# Substitutions in a minibinder against fructose PTS transporter subunit IIA

The target was fructose PTS transporter subunit IIA.

Target sequence: MDITKILNTNRVILDMQATNKAEAIEELTNLLKKDGAIDCRETFIKDVWQREAEGSTGFENHIAIPHGKSSAVINTTLAIGRTRQDIPWETLDGSSVRCIILFAVRLEDQNTTHIRLLSQVAGALADDDIIEQLLVETSPQKIIDLFSQYAQSDVC

Starting binder sequence: MEKNVRLLKRKLSEIKALIYFGPIPVAAMDFEKGLSKNEIEQLEALAEAIEEAAEDIEKILKEAAQ

Here is the predicted structure of the unmutated complex.
């Protein structure tokens, strides 16, 4: 699955009000519910916490990549959010979190598709210029465009 | 070469993410109690993705030696 085909400005929020992990998960879940990507907020949030309990999804460089593999997901997608200030989240490098890439994954997609999306995100996050722009860029479309150079697929 | 370093960093980041941040993190699997069908399928998908990334790393290193 090509990450550029699932990213959409409707699922990008660059001025999140959340001040902690729980609020961030709720705010991004509300965005996905409004978008129609999920059909049950409470079920999805429970499934995100179930994955988080298996090991923190705090990545590096102020980034978190939480996962919701859930029966509530209508369409497998990503939501991208940025908080107004650093929030606490256990990360591999000890940094606090400012940018959150939330995976919303259908149960049917929980293995191969989920792994492919994760690889594409992680590959992009190895680029210092992409990290810098994720933390400062104000255009949702330009946020999405950051990932286009790492997509390897046939056109469409 | 700067391009080769960027590509290596990308592939190594992919492998790290697959191990620590997969759908079921490897650390959460209980190998002593036996793996579920879903855990086996995930490990097979993980192994395939890691093999692909390792092949890419090998190609990048081969190009850098030329």
């Amino acid at each position: 699955m090509d990450i550029t085909k699932i990213l959409n400005t409707n699922r990008v929020i660059l001025d999140m009000q959340a001040t902690n992990k729980a609020e961030a998960i709720e705010e991004l879940t509300n965005l996905l519910k409004k978008d129609g990507a999920i059909d049950c907020r409470e079920t999805f949030i429970k499934d995100v916490w179930q994955r988080e309990a298996e090991g923190s999804t705090g990545f590096e460089n102020h980034i978190a990549i939480p996962h919701g593999k859930s029966s509530a997901v209508i369409n497998t997608t990503l939501a991208i959010g940025r908080t107004r200030q650093d929030i606490p989240w256990e990360t591999l490098d000890g940094s606090s979190v400012r940018c959150i890439i939330l995976f919303a994954v259908r149960l049917e997609d929980q293995n191969t598709t989920h792994i492919r999306l994760l690889s594409q995100v992680a590959g992009a996050l190895a680029d210092d210029d992409i990290i810098e722009q994720l933390l400062v860029e104000t255009s949702p479309q330009k946020i999405i465009d950051l990932f286009s150079q790492y997509a390897q697929s046939d056109v469409c | 070469m700067e391009k080769n370093v960027r590509l290596l960093k990308r592939k190594l980041s992919e492998i790290k993410a697959l191990i620590y941040f997969g759908p079921i993190p490897v650390a959460a699997m209980d190998f002593e109690k036996g793996l579920s069908k879903n855990e086996i399928e995930q490990l097979e998908a993980l192994a395939e993705a890691i093999e692909e990334a390792a092949e890419d790393i090998e190609k990048i290193l081969k190009e850098a030696a030329q």

All structures and outcomes were computed, and none was confirmed by experiment.

## 1. p.Phe21His

Phe21, in binder helix 1, lay against target Thr57, Gly58, Phe59, Ile65, Leu92 and Leu118, with its backbone hydrogen-bonded to target His67. The p.Phe21His variant was predicted to engage the target less strongly than the starting binder, which remained the working design. Histidine bonded to the target Gly58 backbone but lost Leu118, suggesting that a polar ring was a poor trade in this largely hydrophobic pocket.

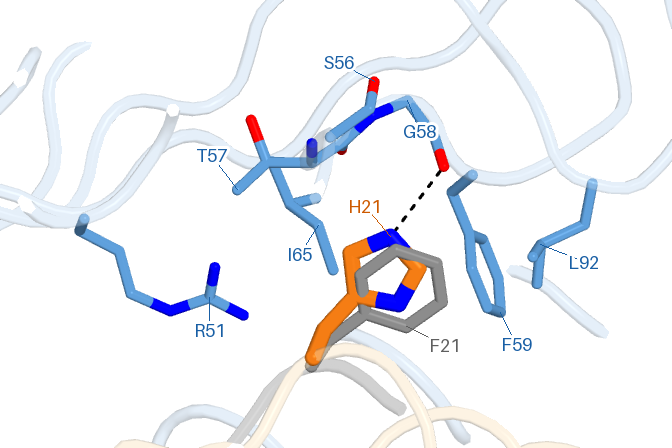
Binder p.Phe21His near target Gly58, Phe59 and Ile65, with the old side chain gray, the new one orange and target residues blue. The close-ups each come from a single predicted structure, whose polar contacts are dashed; the text counts only contacts that most of the models share.

## 2. p.Arg10Leu + p.Ala17Leu + p.Gln42His + p.Ala45Glu

Binder Arg10 contacted target Gly123 and Tyr150, and binder Ala17 met target Leu118. In helix 2, Gln42 and Ala45 only grazed the target around Ile115. According to the prediction, these substitutions made the binder worse at holding the target, and they were dropped. Each new side chain found packing partners, but the hydrogen bonds to the target Tyr150 and Ala122 backbones disappeared. Added bulk may have shifted helix 1.

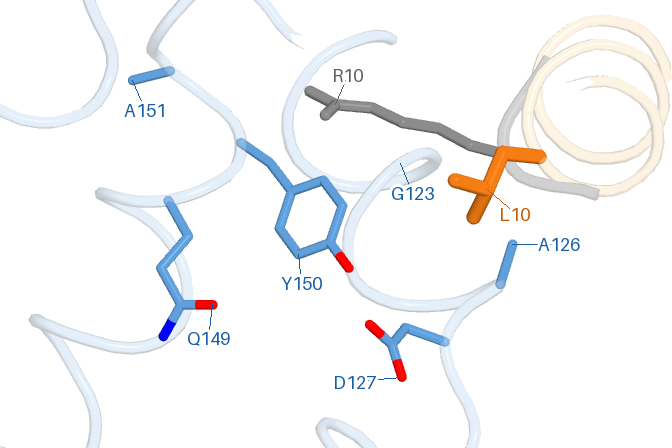
Binder p.Arg10Leu near target Gly123, Ala126 and Tyr150.

## 3. p.Phe21Asn

This substitution removed the binder's aromatic ring from the pocket around target Phe59. The variant seemed, as modelled, to bind about as strongly as the working design and was not kept. Asparagine gave up most of the packing but hydrogen-bonded to target His67 and the Thr57 backbone, while binder Lys16 reached target Phe59 and Leu92. These gains may have offset the missing ring.

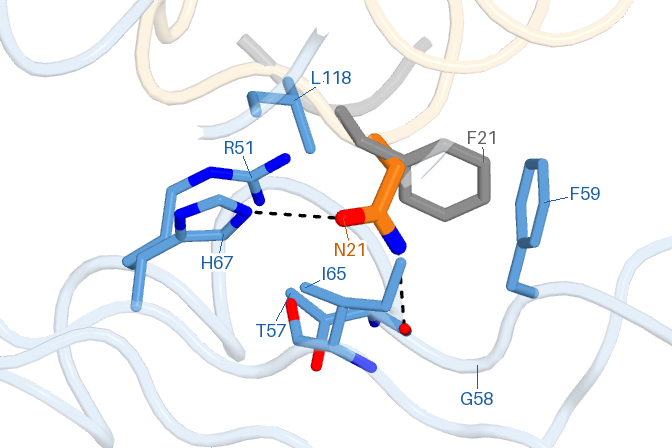
Binder p.Phe21Asn near target Thr57, Phe59 and His67.

## 4. p.Phe21Val

Valine replaced the same binder ring, whose contacts stretched from target Thr57 to Leu118. Introducing p.Phe21Val gave an improvement in predicted binding, and the variant became the working design. Valine retained target Thr57, Phe59 and Leu92 and the backbone bond to His67. Binder Lys16 again reached target Phe59 and Leu92. A compact side chain probably left room for this neighbor, as asparagine had, while preserving nonpolar contact.

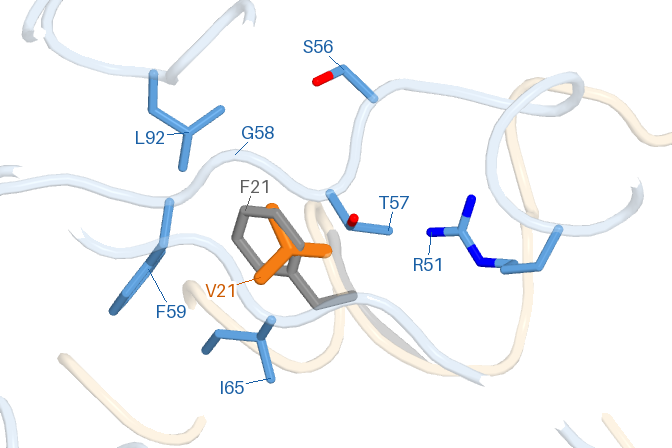
Binder p.Phe21Val near target Thr57, Phe59 and Leu92.

## 5. p.Lys9Tyr + p.Leu18Tyr + p.Val21Phe + p.Glu41His

Binder Leu18 rested on target Ile115 and binder Val21 occupied the pocket, while binder Lys9 and Glu41 skimmed target Ala126 and Asn111, respectively. The combination greatly weakened predicted binding and was discarded. Binder Tyr18 hydrogen-bonded to target Ser119 and the restored ring spread across the pocket, but binder Lys16 and Ala17 lost target Phe59. Crowding by the ring plausibly contributed, although its share was not isolated.

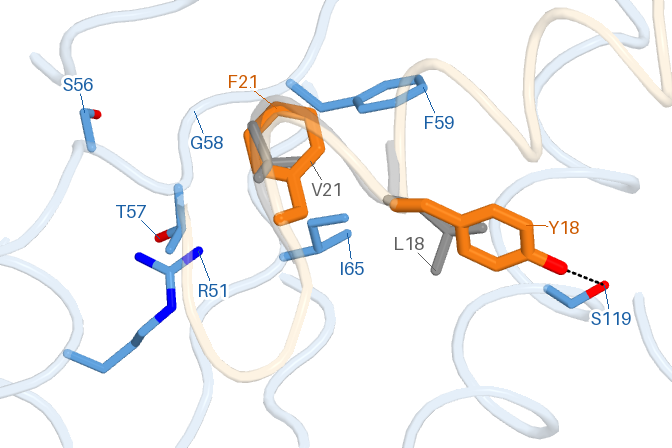
Binder p.Val21Phe + p.Leu18Tyr near target Phe59, Ile65 and Ser119.

## 6. p.Arg10Tyr + p.Leu18Tyr + p.Gly22Thr + p.Pro23Gln

Binder Arg10 contacted target Gly123, Tyr150, Ser153 and Asp154, and binder Leu18 met target Ile115. In the binder loop, Gly22 bonded through its backbone to target Arg51, and Pro23 leaned on target His114. After these substitutions, the binder was predicted to hold the target far more loosely than the working design, which was retained. The variant could not be placed reliably, so its contacts were unknown. Replacing glycine and proline may have disrupted the loop's shape.

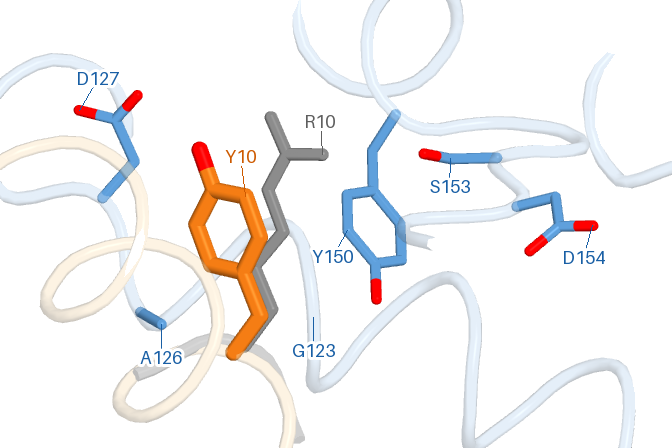
Binder p.Arg10Tyr with target Gly123, Tyr150 and Asp154.

## 7. p.Val21Tyr

Binder Val21 touched target Thr57, Phe59 and Leu92. In the prediction, the p.Val21Tyr variant engaged the target far less strongly than the working design did, so valine stayed. Tyrosine added contact with target Gly58 and Ile65 and a hydrogen bond to the Gly58 backbone, yet binder Lys16 and Ala17 again lost target Phe59. The large ring apparently made its contacts at its neighbors' expense.

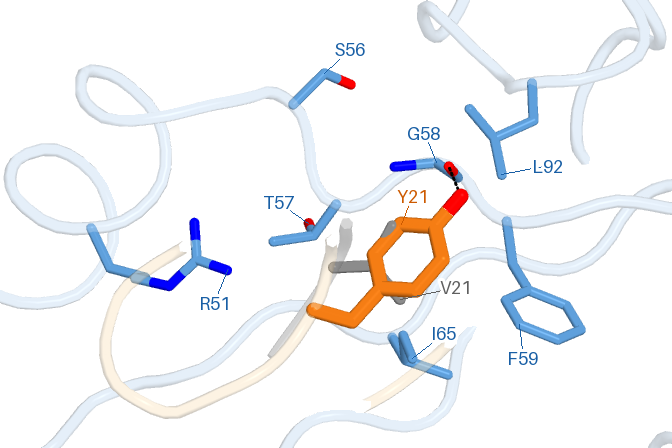
Binder p.Val21Tyr near target Gly58, Phe59 and Ile65.

## 8. p.Ala27Val + p.Asn38Asp + p.Ala45Ser + p.Asp56Leu

Binder Ala27 and Asp56 had no lasting target contact. Binder Asn38 brushed target Gln110, and binder Ala45 brushed target Asn111, Thr112 and Ile115. According to the prediction, the set made the binder better at holding the target, and all four substitutions entered the working design.

Binder Asp38 settled against target Asn111 with a backbone hydrogen bond, and binder Ser45 met target Ile115, while Val27 and Leu56 stayed off the interface. The binder's Tyr20 backbone also bonded to target Arg51, and its Val21 reached target Ile65. Helix 2 may have seated more closely, but no single substitution could be credited.

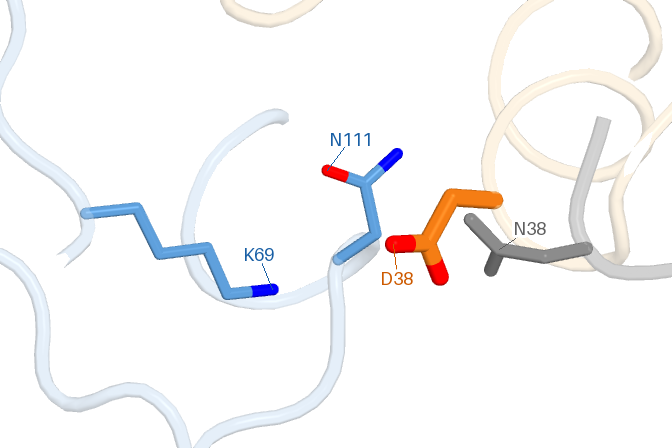
Binder p.Asn38Asp near target Lys69 and Asn111, with the old binder laid onto the new pose.

## 9. p.Ser13Asn + p.Val21Ile + p.Asp38Asn + p.Gln42His

Binder Ser13 bonded to the target Ala122 backbone and touched Ala126. Binder Val21 sat in the pocket, and binder Asp38 and Gln42 met target Asn111 and Ile115, respectively. The modelled variant seemed to bind less strongly than the working design and was set aside. The new residues largely kept the old partners, but binder Leu18 lost target Leu118 and binder Glu41 lost target Thr112. These shifts did not identify a responsible substitution.

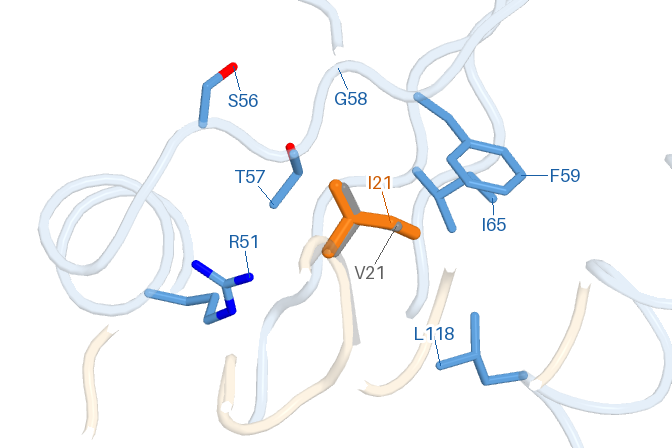
Binder p.Val21Ile near target Thr57, Phe59 and Ile65.

## 10. p.Glu14Ile + p.Ile24Pro + p.Ser45Ala + p.Lys62Glu

Binder Glu14 and Ser45 contacted target Ser119 and Ile115, respectively. Binder Ile24 was peripheral, and Lys62 made no persistent contact. Introducing these substitutions produced no clear shift in predicted binding, and they were not adopted. Binder Ile14 extended to target Ala122 and Gly123, whereas binder Leu18 lost target Ile115 and Leu118. Gains and losses may have cancelled.

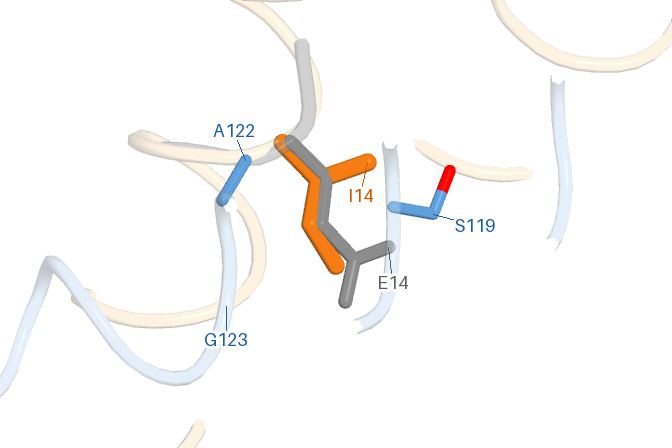
Binder p.Glu14Ile near target Ser119, Ala122 and Gly123.

## 11. p.Pro25Gln

Pro25, in the binder loop, rested against target Arg51 and Glu54. The p.Pro25Gln substitution had essentially no effect on predicted binding, and proline was retained. Glutamine kept contact with target Glu54 and bonded to it through its own backbone, perhaps compensating for the lost packing against Arg51.

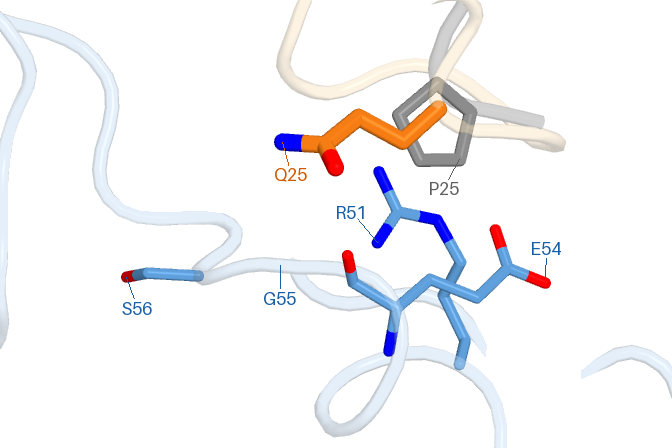
Binder p.Pro25Gln near target Arg51 and Glu54.

## 12. p.Ala28Asn

Binder Ala28 also lay against target Glu54. After p.Ala28Asn, the binder was expected to hold the target about as tightly as the working design, which stayed unchanged. Asparagine exchanged packing for a hydrogen bond to the target Glu54 backbone, apparently an even trade.

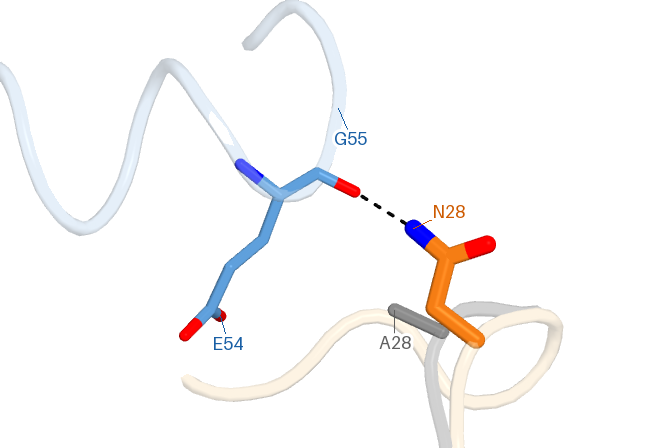
Binder p.Ala28Asn near target Glu54 and Gly55.

## 13. p.Ile24Val

Binder Ile24 made only glancing contact with target Arg51 and Asn111. The p.Ile24Val variant was predicted to engage the target about as strongly as the working design and was not carried forward. Valine also merely grazed target Asn111, so the missing carbon had probably contributed little.

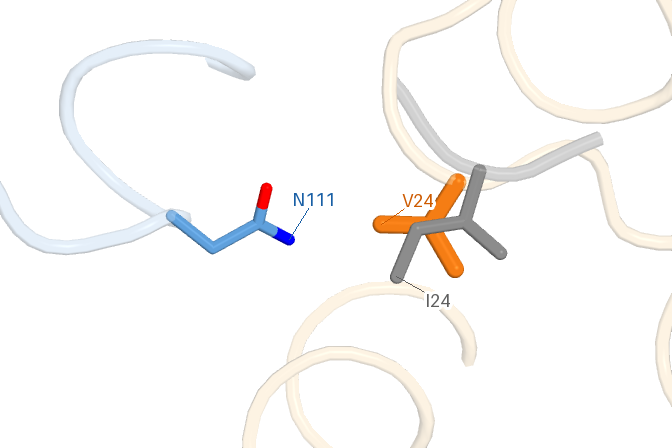
Binder p.Ile24Val near target Asn111.

## 14. p.Arg10Tyr + p.Glu14Tyr + p.Gly22Tyr + p.Pro23Glu

Binder Arg10 contacted target Gly123 and Tyr150, and binder Glu14 met target Ser119. The backbones of binder Gly22 and Pro23 bonded to target Arg51, with the proline also touching target His114. According to the prediction, the set made the binder much worse at holding the target, and it was rejected. No dependable binding arrangement emerged. As in variant 6, loop distortion was a plausible cause, but both variants also carried p.Arg10Tyr.

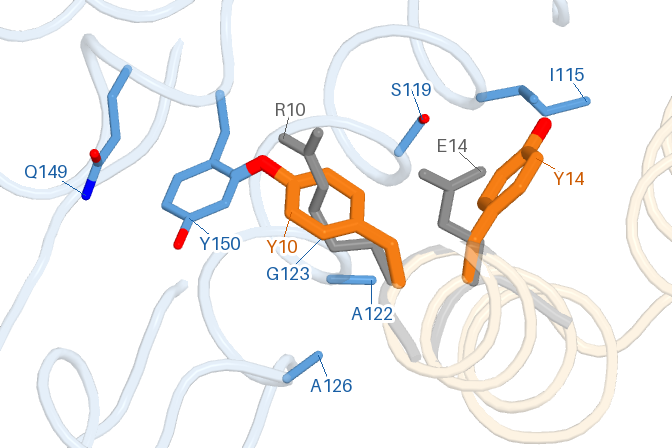
Binder p.Arg10Tyr + p.Glu14Tyr with target Ser119, Gly123 and Tyr150.

## 15. p.Asp38Glu

Binder Asp38 lay against target Asn111 and bonded to it through its own backbone. In the model, the p.Asp38Glu variant seemed to bind about as strongly as the working design, so aspartate remained. Glutamate preserved both interactions, suggesting that they depended little on side-chain length.

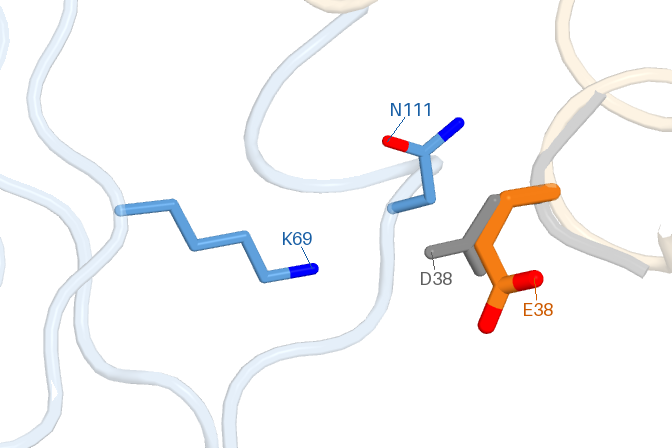
Binder p.Asp38Glu near target Lys69 and Asn111.

## 16. p.Arg10Lys + p.Leu18Ala + p.Ala28Met + p.Gln42Arg

Binder Arg10 touched target Gly123 and Tyr150, and binder Leu18 covered target Ile115 and Leu118. Binder Ala28 and Gln42 met target Glu54 and Ile115, respectively. Introducing the substitutions brought a decline in predicted binding, and none was kept. Binder Lys10 formed a salt bridge with target Asp154 but lost Tyr150, while binder Ala18 scarcely reached target Leu118. The other two positions kept their partners, making lost hydrophobic packing a possible explanation.

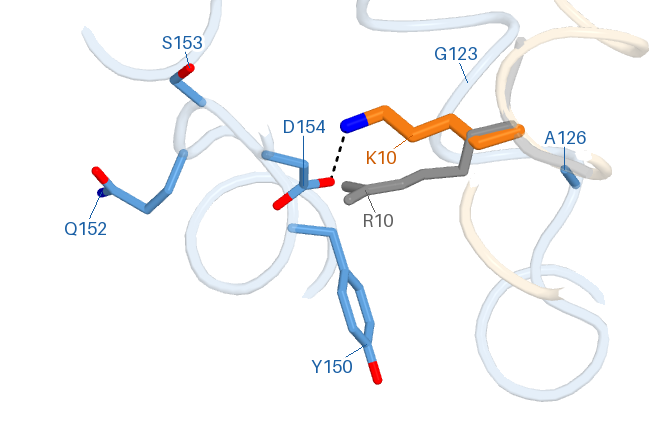
Binder p.Arg10Lys near target Gly123, Tyr150 and Asp154.

## 17. p.Val21Glu + p.Ile24Tyr + p.Glu41Gln + p.Ser45Val

Binder Val21 contacted target Thr57, Phe59 and Ile65, and binder Ile24 sat at the margin. Binder Glu41 and Ser45 met target Thr112 and Ile115, respectively. The combination sharply weakened predicted binding and was discarded. Glutamate kept valine's pocket contacts and binder Tyr24 reached target Asn111, but binder Leu18 lost target Ile115 and Leu118. A charge among nonpolar side chains was probably costly, although it was not tested alone.

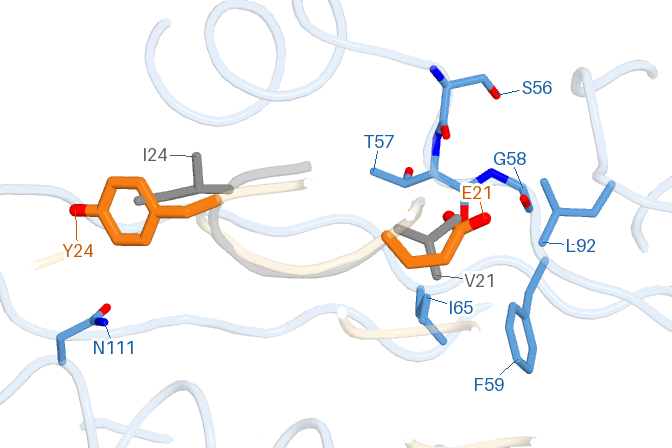
Binder p.Val21Glu + p.Ile24Tyr near target Phe59, Ile65 and Asn111.

## 18. p.Leu7Lys

Leu7, in binder helix 1, had no stable partner on the target. After p.Leu7Lys, the binder was computed to hold the target about as tightly as the working design, which kept leucine. Lysine likewise stayed clear of the target, which likely explained the tolerance.

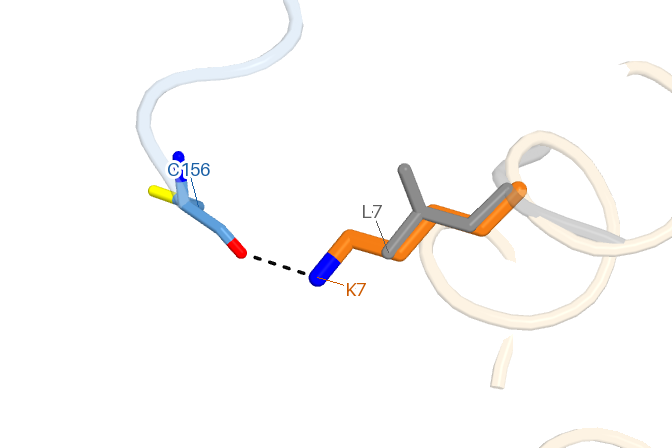
Binder p.Leu7Lys with target Cys156.

## 19. p.Arg10Met + p.Glu14Lys + p.Tyr20Glu + p.Gln42Tyr

Binder Arg10 touched target Gly123 and Tyr150, while binder Glu14 and Gln42 met target Ser119 and Ile115, respectively. Binder Tyr20 rested on target Leu92 and bonded through its backbone to target Arg51. The variant was predicted to engage the target less strongly than the working design and was not adopted. Much of the packing survived, and binder Lys14 formed a salt bridge with target Asp154. However, the binder's backbone bonds from positions 20 and 23 to target Arg51, and from position 38 to target Asn111, were lost, which may have outweighed the gains.

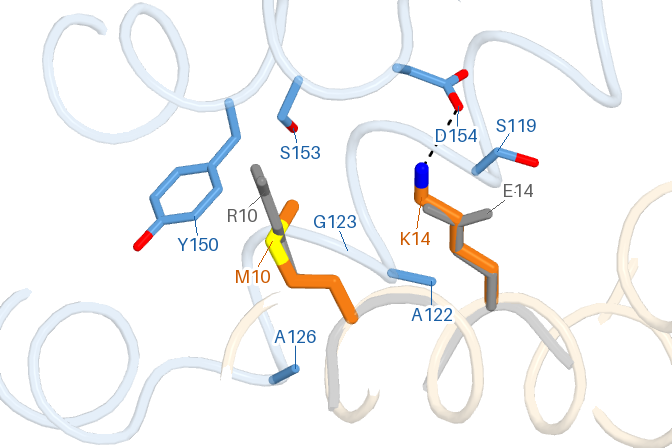
Binder p.Arg10Met + p.Glu14Lys near target Ser119, Tyr150 and Asp154.

## Final design and target preferences

The best design was variant 8, carrying p.Phe21Val + p.Ala27Val + p.Asn38Asp + p.Ala45Ser + p.Asp56Leu. Its predicted binding was far better than that of the starting binder, and its interface was modelled with confidence.

Final binder sequence: MEKNVRLLKRKLSEIKALIYVGPIPVVAMDFEKGLSKDEIEQLESLAEAIEEAAELIEKILKEAAQ

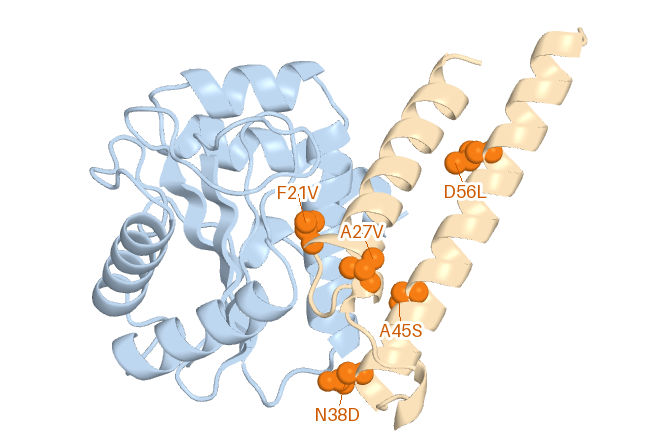
The whole final complex, with the target pale blue, the binder pale orange and side chains that differ from the start as orange spheres.

The predictions favored a compact, nonpolar side chain at binder position 21, facing target Thr57, Phe59 and Ile65, with its backbone bonded to target His67. Valine did best, apparently by sharing target Phe59 with binder Lys16 and Ala17. Along helix 1, the favored design paired binder Arg10 with target Tyr150, Ser13 with the target Ala122 backbone, positively charged Lys16 with target Glu60, and hydrophobic Leu18 with target Ile115 and Leu118. Its loop kept Gly22 and Pro23, whose backbones joined that of Tyr20 in bonding to target Arg51. On helix 2, it placed an acidic residue at position 38 against target Asn111, with Gln42 and a small serine at 45 against target Ile115. Preferences outside position 21 rested mainly on combined substitutions and were less certain.

The predictions disfavored rings at binder position 21, along with combinations that put a charge there, shortened Leu18, or replaced Arg10, Gly22 and Pro23 together. The single substitutions tried at binder positions 7, 24, 25, 28 and 38 were tolerated. An added hydrogen bond or salt bridge did not reliably improve predicted binding, particularly when existing packing or backbone bonds were lost with it.